Engineer: The target is a DUF2442 domain-containing protein from Bacillota.

Target sequence: MNGRKIISAEINDGNPNAINVKLDNGVLLMLELTPKLHDPKFAEIQTLHLPRTDGSRVYWTNGASLSLDALMALLTDETGSENNT

Starting minibinder: SSSLSNISFPDGSSLRIYRISKKEKVLEYISKDGKSIVSDLKGEKVHEEAAAFLKDIIDKKLTDKEVKEIITEIYELLEKLNQ

Here is the predicted structure of the unmutated complex.
Amino acid sequence: MNGRKIISAEINDGNPNAINVKLDNGVLLMLELTPKLHDPKFAEIQTLHLPRTDGSRVYWTNGASLSLDALMALLTDETGSENNT
Amino acid sequence: SSSLSNISFPDGSSLRIYRISKKEKVLEYISKDGKSIVSDLKGEKVHEEAAAFLKDIIDKKLTDKEVKEIITEIYELLEKLNQ
């Protein structure tokens, strides 16, 4: 498998609960973090931390982290709900 | 809906899954010209199919040819789901 790389991760200027994630294949993901905000690490990031990337994941200095698989789960609405979402 | 995550393609089009009500989710394609095509994701199996499709897109190398093929596949998926 070609490892998909994350080129950048930024806070969305128009929606502070979202991040923009750019991939090396030209895809731009706009990802709502609202489903993750029940997790204290992610609730904290809105006030304290900017997203960063090492190419394989998005992370924050408080220990919150989203792998590419986790980013896809946000995109497909598979993360924050056990029931029909 | 207040929460919208999406994939944006190099040609300016986008694809997203989002909730339109408590129990209804949709797959929406917005063309580079801003035209929207929407399909209900009725049930878990249909949602899983759409989610798998989005995950497959992420693993592709998006040449101009592959983007055109993906867009064709998006239209086919939406037509299938709207049957």

Analyst: All structures and outcomes here are computed predictions, with none confirmed by experiment.

Engineer: What do S5N and L77R do to the starting binder?

Analyst: The modelled interface improves, and both changes carry forward. Like serine, binder Asn5 touches target Leu31 and Leu75 and hydrogen-bonds to the Glu32 backbone, but it also bonds to the backbones of target Leu74 and Leu75. Binder position 77 has no steady contact before or after. The amide's longer reach may help, though neither change is isolated.

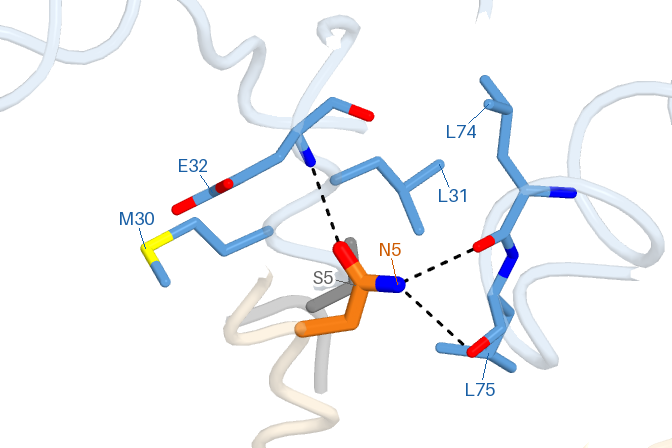
S5N, with the old side chain gray, the new one orange, and target Met30, Leu31, Glu32, Leu74 and Leu75 blue. The close-ups each come from a single predicted structure, whose polar contacts are dashed; only those that persist from model to model count as bonds in the text.

Engineer: What about adding I7K, S8P and L62I?

Analyst: The modelled interface deteriorates sharply, and the binder cannot be placed reliably. Lysine puts a charge where binder Ile7 met target Leu29 and Leu75, while proline could disrupt binder Ser8's backbone pairing with target Leu28. Either might explain it, as might altering binder Leu62 beside target Val27.

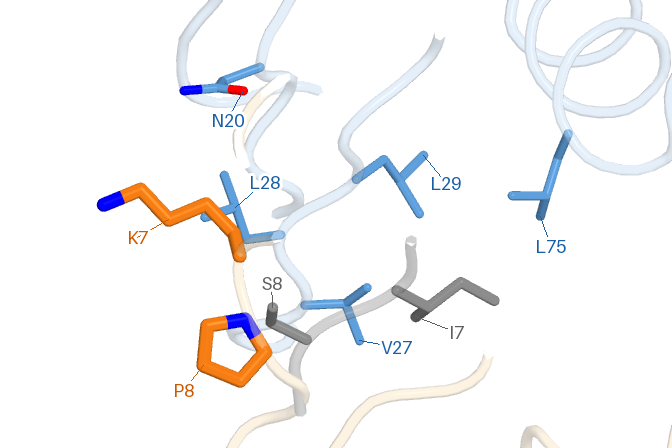
I7K and S8P laid onto the earlier pose, near target Val27, Leu28, Leu29 and Leu75.

Engineer: And I58K?

Analyst: A large deterioration follows, with no dependable pose. Binder Ile58 rested against target Met72, and its backbone bonded to target Arg4 and Asn25. A charge probably suits that greasy methionine contact poorly.

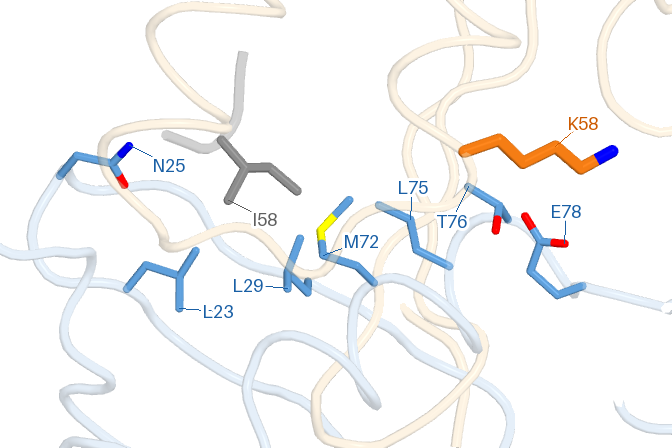
I58K laid onto the earlier pose, near target Leu23, Asn25, Met72 and Leu75.

Engineer: How does P10Q fare?

Analyst: The modelled interface deteriorates. Both residues touch target Gly26, so contacts don't explain it. Proline's rigidity may help shape this binder loop.

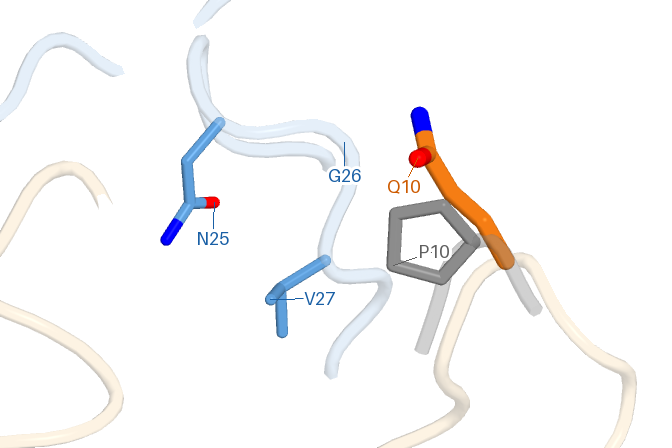
P10Q beside target Asn25, Gly26 and Val27.

Engineer: What happens with N5R and I58D?

Analyst: The interface deteriorates badly in the model, leaving no trustworthy placement. Arginine replaces the binder amide that bonded to the target backbone, and aspartate replaces a hydrophobic partner of target Met72. Either could be responsible.

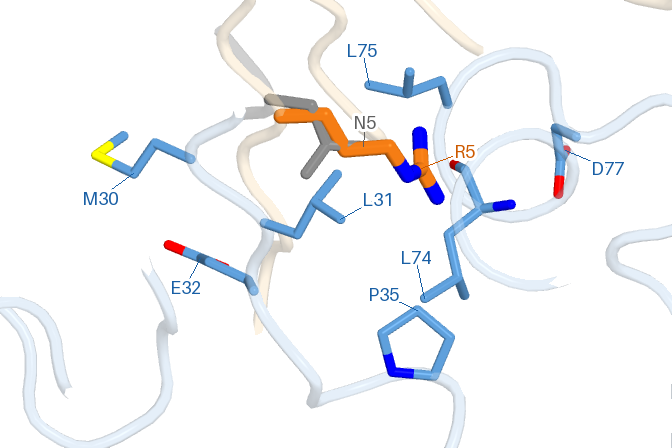
N5R with target Leu31, Glu32, Leu74 and Leu75.

Engineer: What does N6L do?

Analyst: The modelled interface is essentially unchanged, so the binder keeps Asn6. Both residues lie against target Met30 and pair with its backbone, a bond that needs no particular side chain. Binder Ile58 also gains contact with target Leu75, without evident benefit.

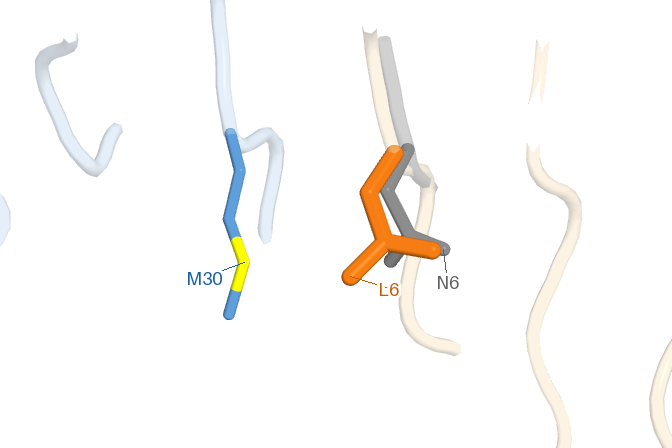
N6L beside target Met30.

Engineer: And I57Q, in the first helix?

Analyst: This design's modelled interface deteriorates. Neither residue contacts the target steadily, yet the pose shifts. Isoleucine may support the binder's own fold.

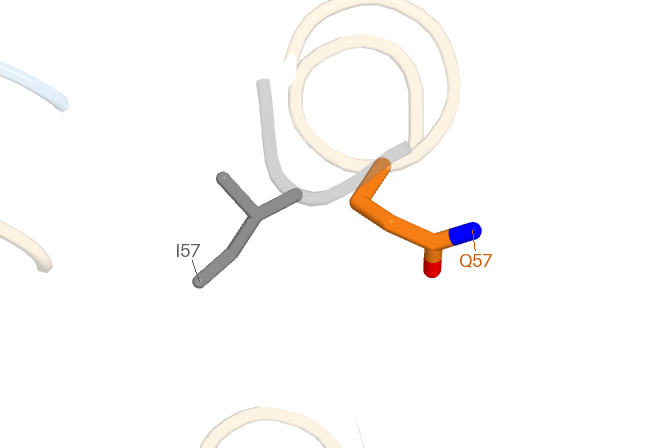
I57Q, with no target residue close enough to draw.

Engineer: How about L4G, F9Y and L54R together?

Analyst: Against the best design so far, the modelled interface deteriorates. Binder Gly4 trades contact with target Met30 for a backbone bond to Glu32, binder Tyr9 leans more fully on target Val27, and binder position 54 loses target Thr76. The pose shifts, also parting binder Ile58 from target Met72. No single change can be blamed.

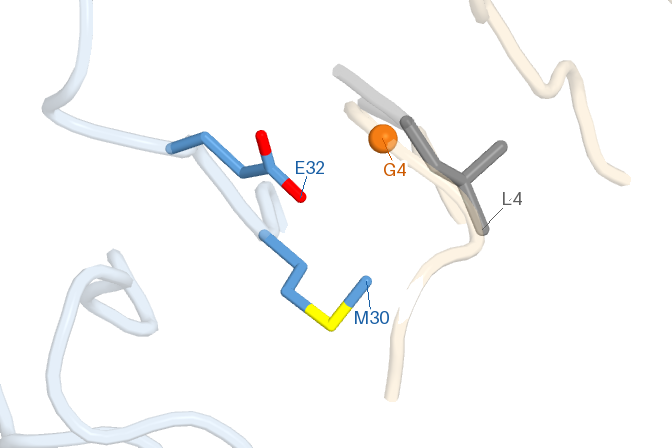
L4G with target Met30 and Glu32.

Engineer: What comes of L4V with N5E?

Analyst: The modelled interface deteriorates steeply, and no reliable pose emerges. Binder Leu4 had touched target Met30. Glutamate cannot donate hydrogen bonds to the target backbone as binder Asn5 can, a plausible cause, though valine may contribute.

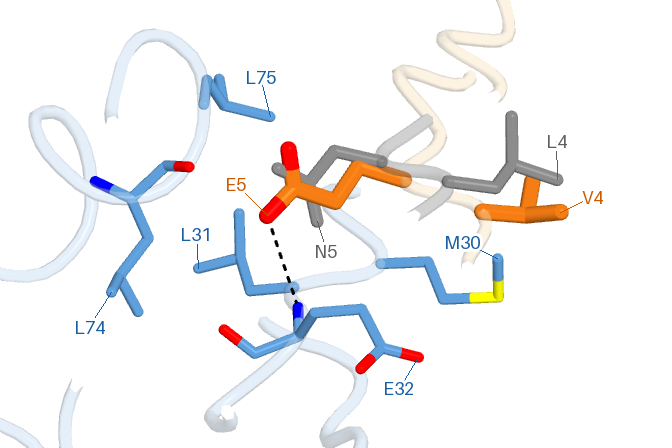
N5E and L4V near target Met30, Glu32, Leu74 and Leu75.

Engineer: And S1Y, S8V and A51T?

Analyst: The modelled interface improves, making this the best design so far. Binder Val8 keeps the backbone pairing with target Leu28 and adds side-chain contact, as suits two hydrophobic residues. Binder Tyr1 has no steady partner, and Thr51 only grazes target Thr76 and Glu78, whereas alanine sat against Thr76. Binder Ile58 gains target Leu75. This design alone cannot apportion credit.

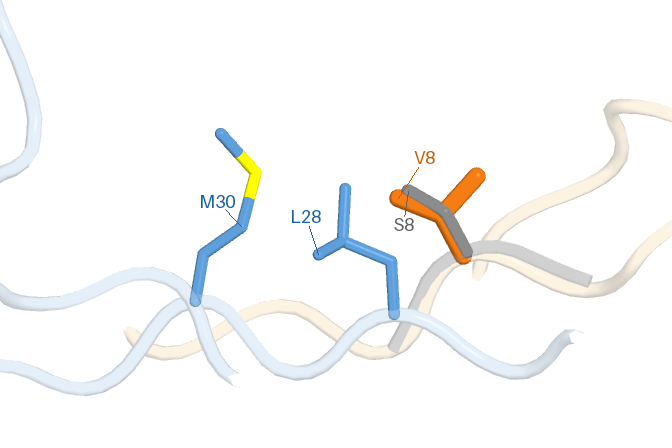
S8V beside target Leu28 and Met30.

Engineer: From there, what about N6L with K55H?

Analyst: Together they make the modelled interface deteriorate. Binder Leu6 keeps the contacts with target Met30, while binder His55 touches target Met72 but lacks lysine's salt bridge to target Glu78. Binder Ile58 loses target Leu75, although backbone bonds to target Arg4 appear. Since N6L was neutral earlier, K55H is the likelier cause.

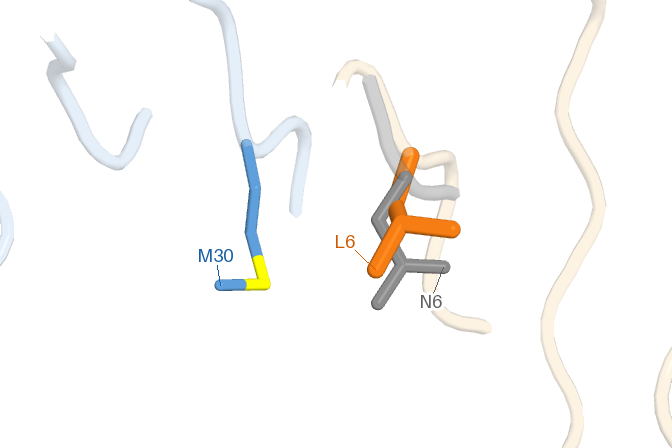
N6L next to target Met30.

Engineer: What does V8S do alone?

Analyst: The modelled interface deteriorates. Backbone pairing with target Leu28 survives but the side-chain contact goes, suggesting that valine's hydrophobic surface helps in this pose.

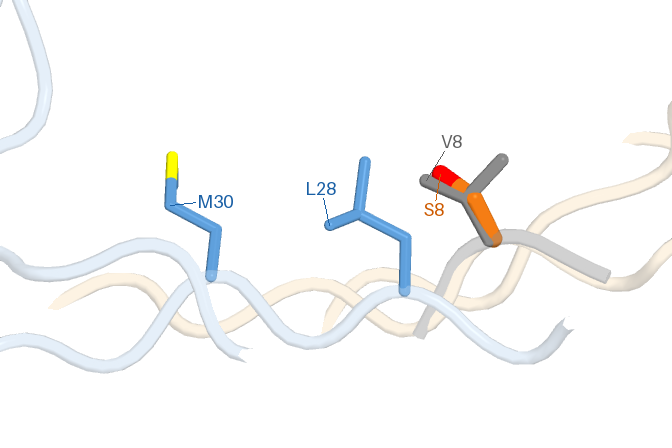
V8S beside target Leu28 and Met30.

Engineer: And T51A alone?

Analyst: Here the deterioration is large. Binder Ala51 settles against target Thr76, and other contacts appear, including a salt bridge from binder Arg19 to target Glu82. The prediction clearly prefers threonine, but the contacts don't say why.

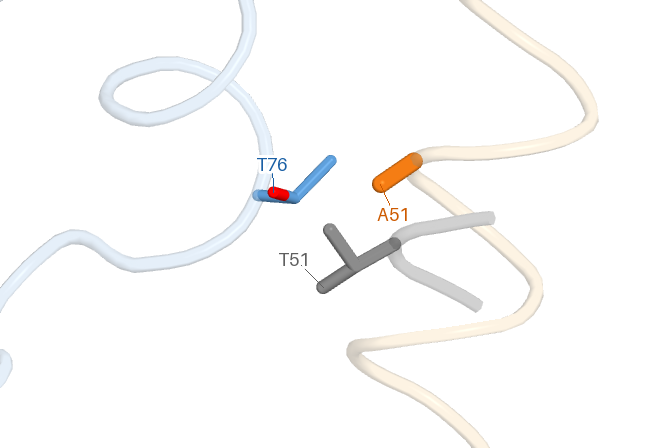
T51A near target Thr76, with the old binder laid onto the new pose.

Engineer: How does V8S fare with L62V?

Analyst: The modelled interface improves, and both changes are kept. Binder Ser8 again loses side-chain contact with target Leu28, and binder Val62 lacks leucine's backbone bond to target Arg4. The pose shifts: binder Ile58 leaves target Met72 and Leu75, while in the binder's second helix Glu69 forms a salt bridge with target Arg4, and Ile70 and Glu73 meet target Met1. Because V8S alone was unfavorable, L62V appears responsible, perhaps by letting that helix engage.

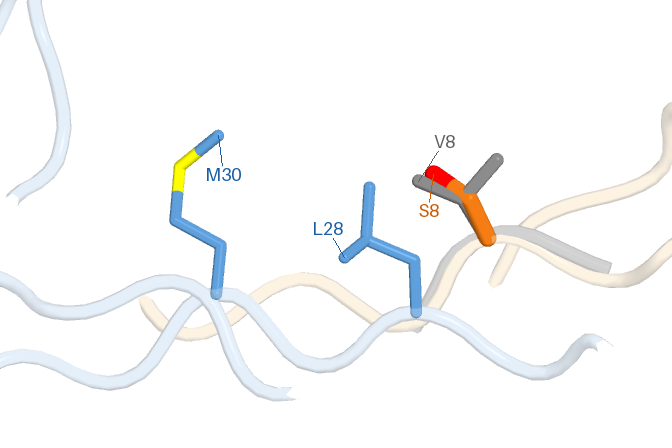
V8S with target Leu28 and Met30.

Engineer: What about E66K and R77A?

Analyst: That pair makes the modelled interface deteriorate. Binder Arg77 had come to form salt bridges with target Asp69 and Glu78 while lying along Met72 and Thr76, and alanine keeps only Met72. Binder Lys66 bonds to the backbone of target Asn25, which glutamate touched. The pose shifts, and binder Glu69 loses target Arg4. Lost charge pairing is a likely reason, though the changes aren't separated.

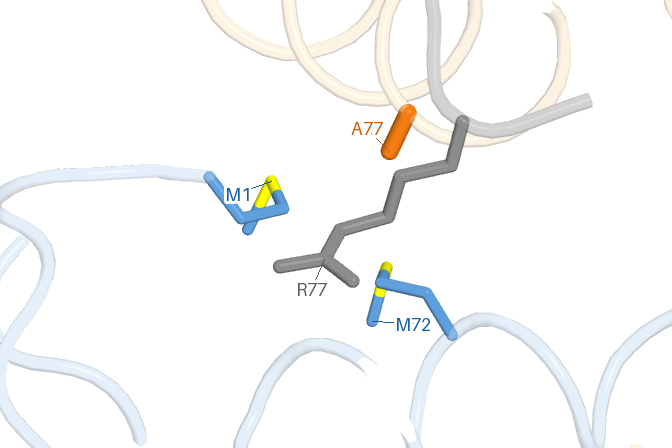
R77A near target Met1 and Met72, with the old binder laid onto the new pose.

Engineer: And Y1S?

Analyst: The modelled interface improves, so serine carries forward. Binder Tyr1 had touched target Thr34 and Pro35 and bonded to Asp77, whereas serine just brushes target Glu82. Elsewhere, binder Ile7 gains target Val27, binder Arg19 bridges to target Glu82, and binder Glu73 bonds to target Met1's backbone, while some other contacts lapse. The smaller residue may let the binder seat better.

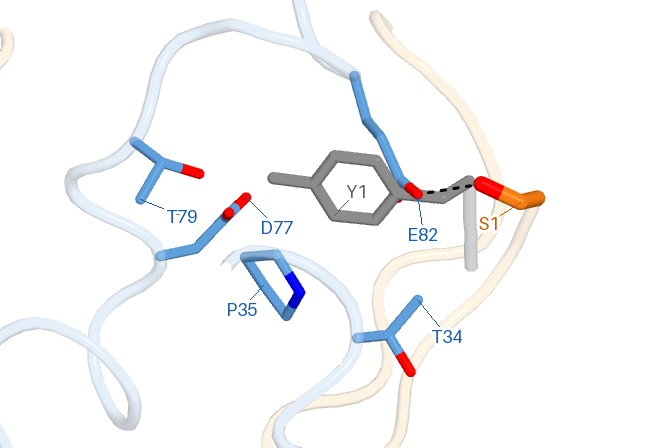
Y1S with target Thr34, Pro35, Asp77 and Glu82.

Engineer: What does I70H do?

Analyst: The modelled interface deteriorates greatly. Histidine loses isoleucine's contact with target Met1, the pose shifts, and binder Ile7 and Pro10 leave target Val27. New contacts elsewhere don't compensate, suggesting that this hydrophobic contact helps position the second helix.

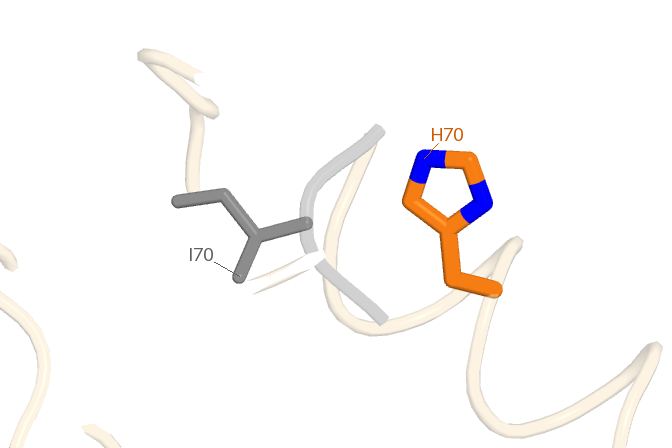
I70H, with the old binder laid onto the new pose and no target residue near enough to draw.

Engineer: How about R19K?

Analyst: It brings a large deterioration in the modelled interface. Binder Arg19 formed salt bridges with target Asp77 and Glu82 and a hydrogen bond with Asn83, while lysine hardly reaches Asp77. The binder shifts, losing contacts with target Val27 and Met1. Charge alone seems insufficient, probably because arginine's broad tip can engage several partners at once.

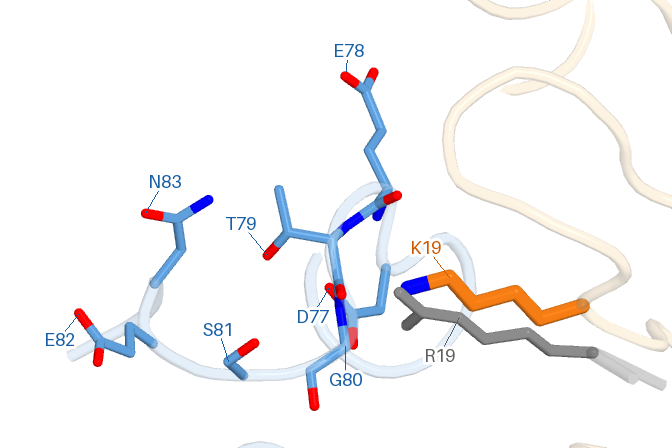
R19K with target Asp77, Glu82 and Asn83.

Engineer: Which design is best overall?

Analyst: The one produced by Y1S, whose net changes from the start are S5N, A51T, L62V and L77R. Its modelled interface is greatly improved over the start and is predicted with confidence.

Final sequence: SSSLNNISFPDGSSLRIYRISKKEKVLEYISKDGKSIVSDLKGEKVHEEATAFLKDIIDKKVTDKEVKEIITEIYERLEKLNQ

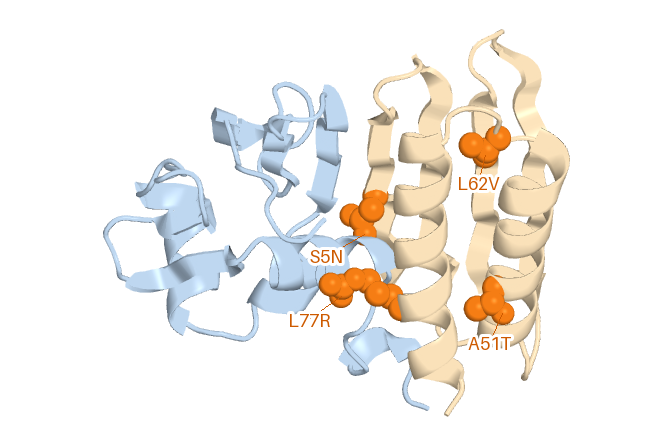
The final complex, with the target pale blue, the binder pale orange, and side chains that differ from the start as orange spheres.

Engineer: So what does this target want from a binder?

Analyst: The predictions favor a strand that pairs with target Met30 and Leu28 through the backbone at binder positions 6 and 8, where side chains have some latitude. Alongside, they favor an amide at 5 to reach the target backbone, hydrophobic Ile7 against target Val27, Leu29 and Leu75, and proline at 10.

Beyond that strand, they favor binder Arg19 facing target Asp77 and Glu82, binder Arg77 facing target Asp69 and Glu78, and hydrophobic binder Ile70 on target Met1. Binder Ser1, Thr51, Ile57 and Val62 are preferred in the designs where they were compared, despite little direct contact.

They disfavor lysine at 19 or 58, histidine at 70, alanine at 51 and glutamine at 10 or 57. Charges at 5 or 7 and proline at 8 also look best avoided, though that evidence comes only from combined changes.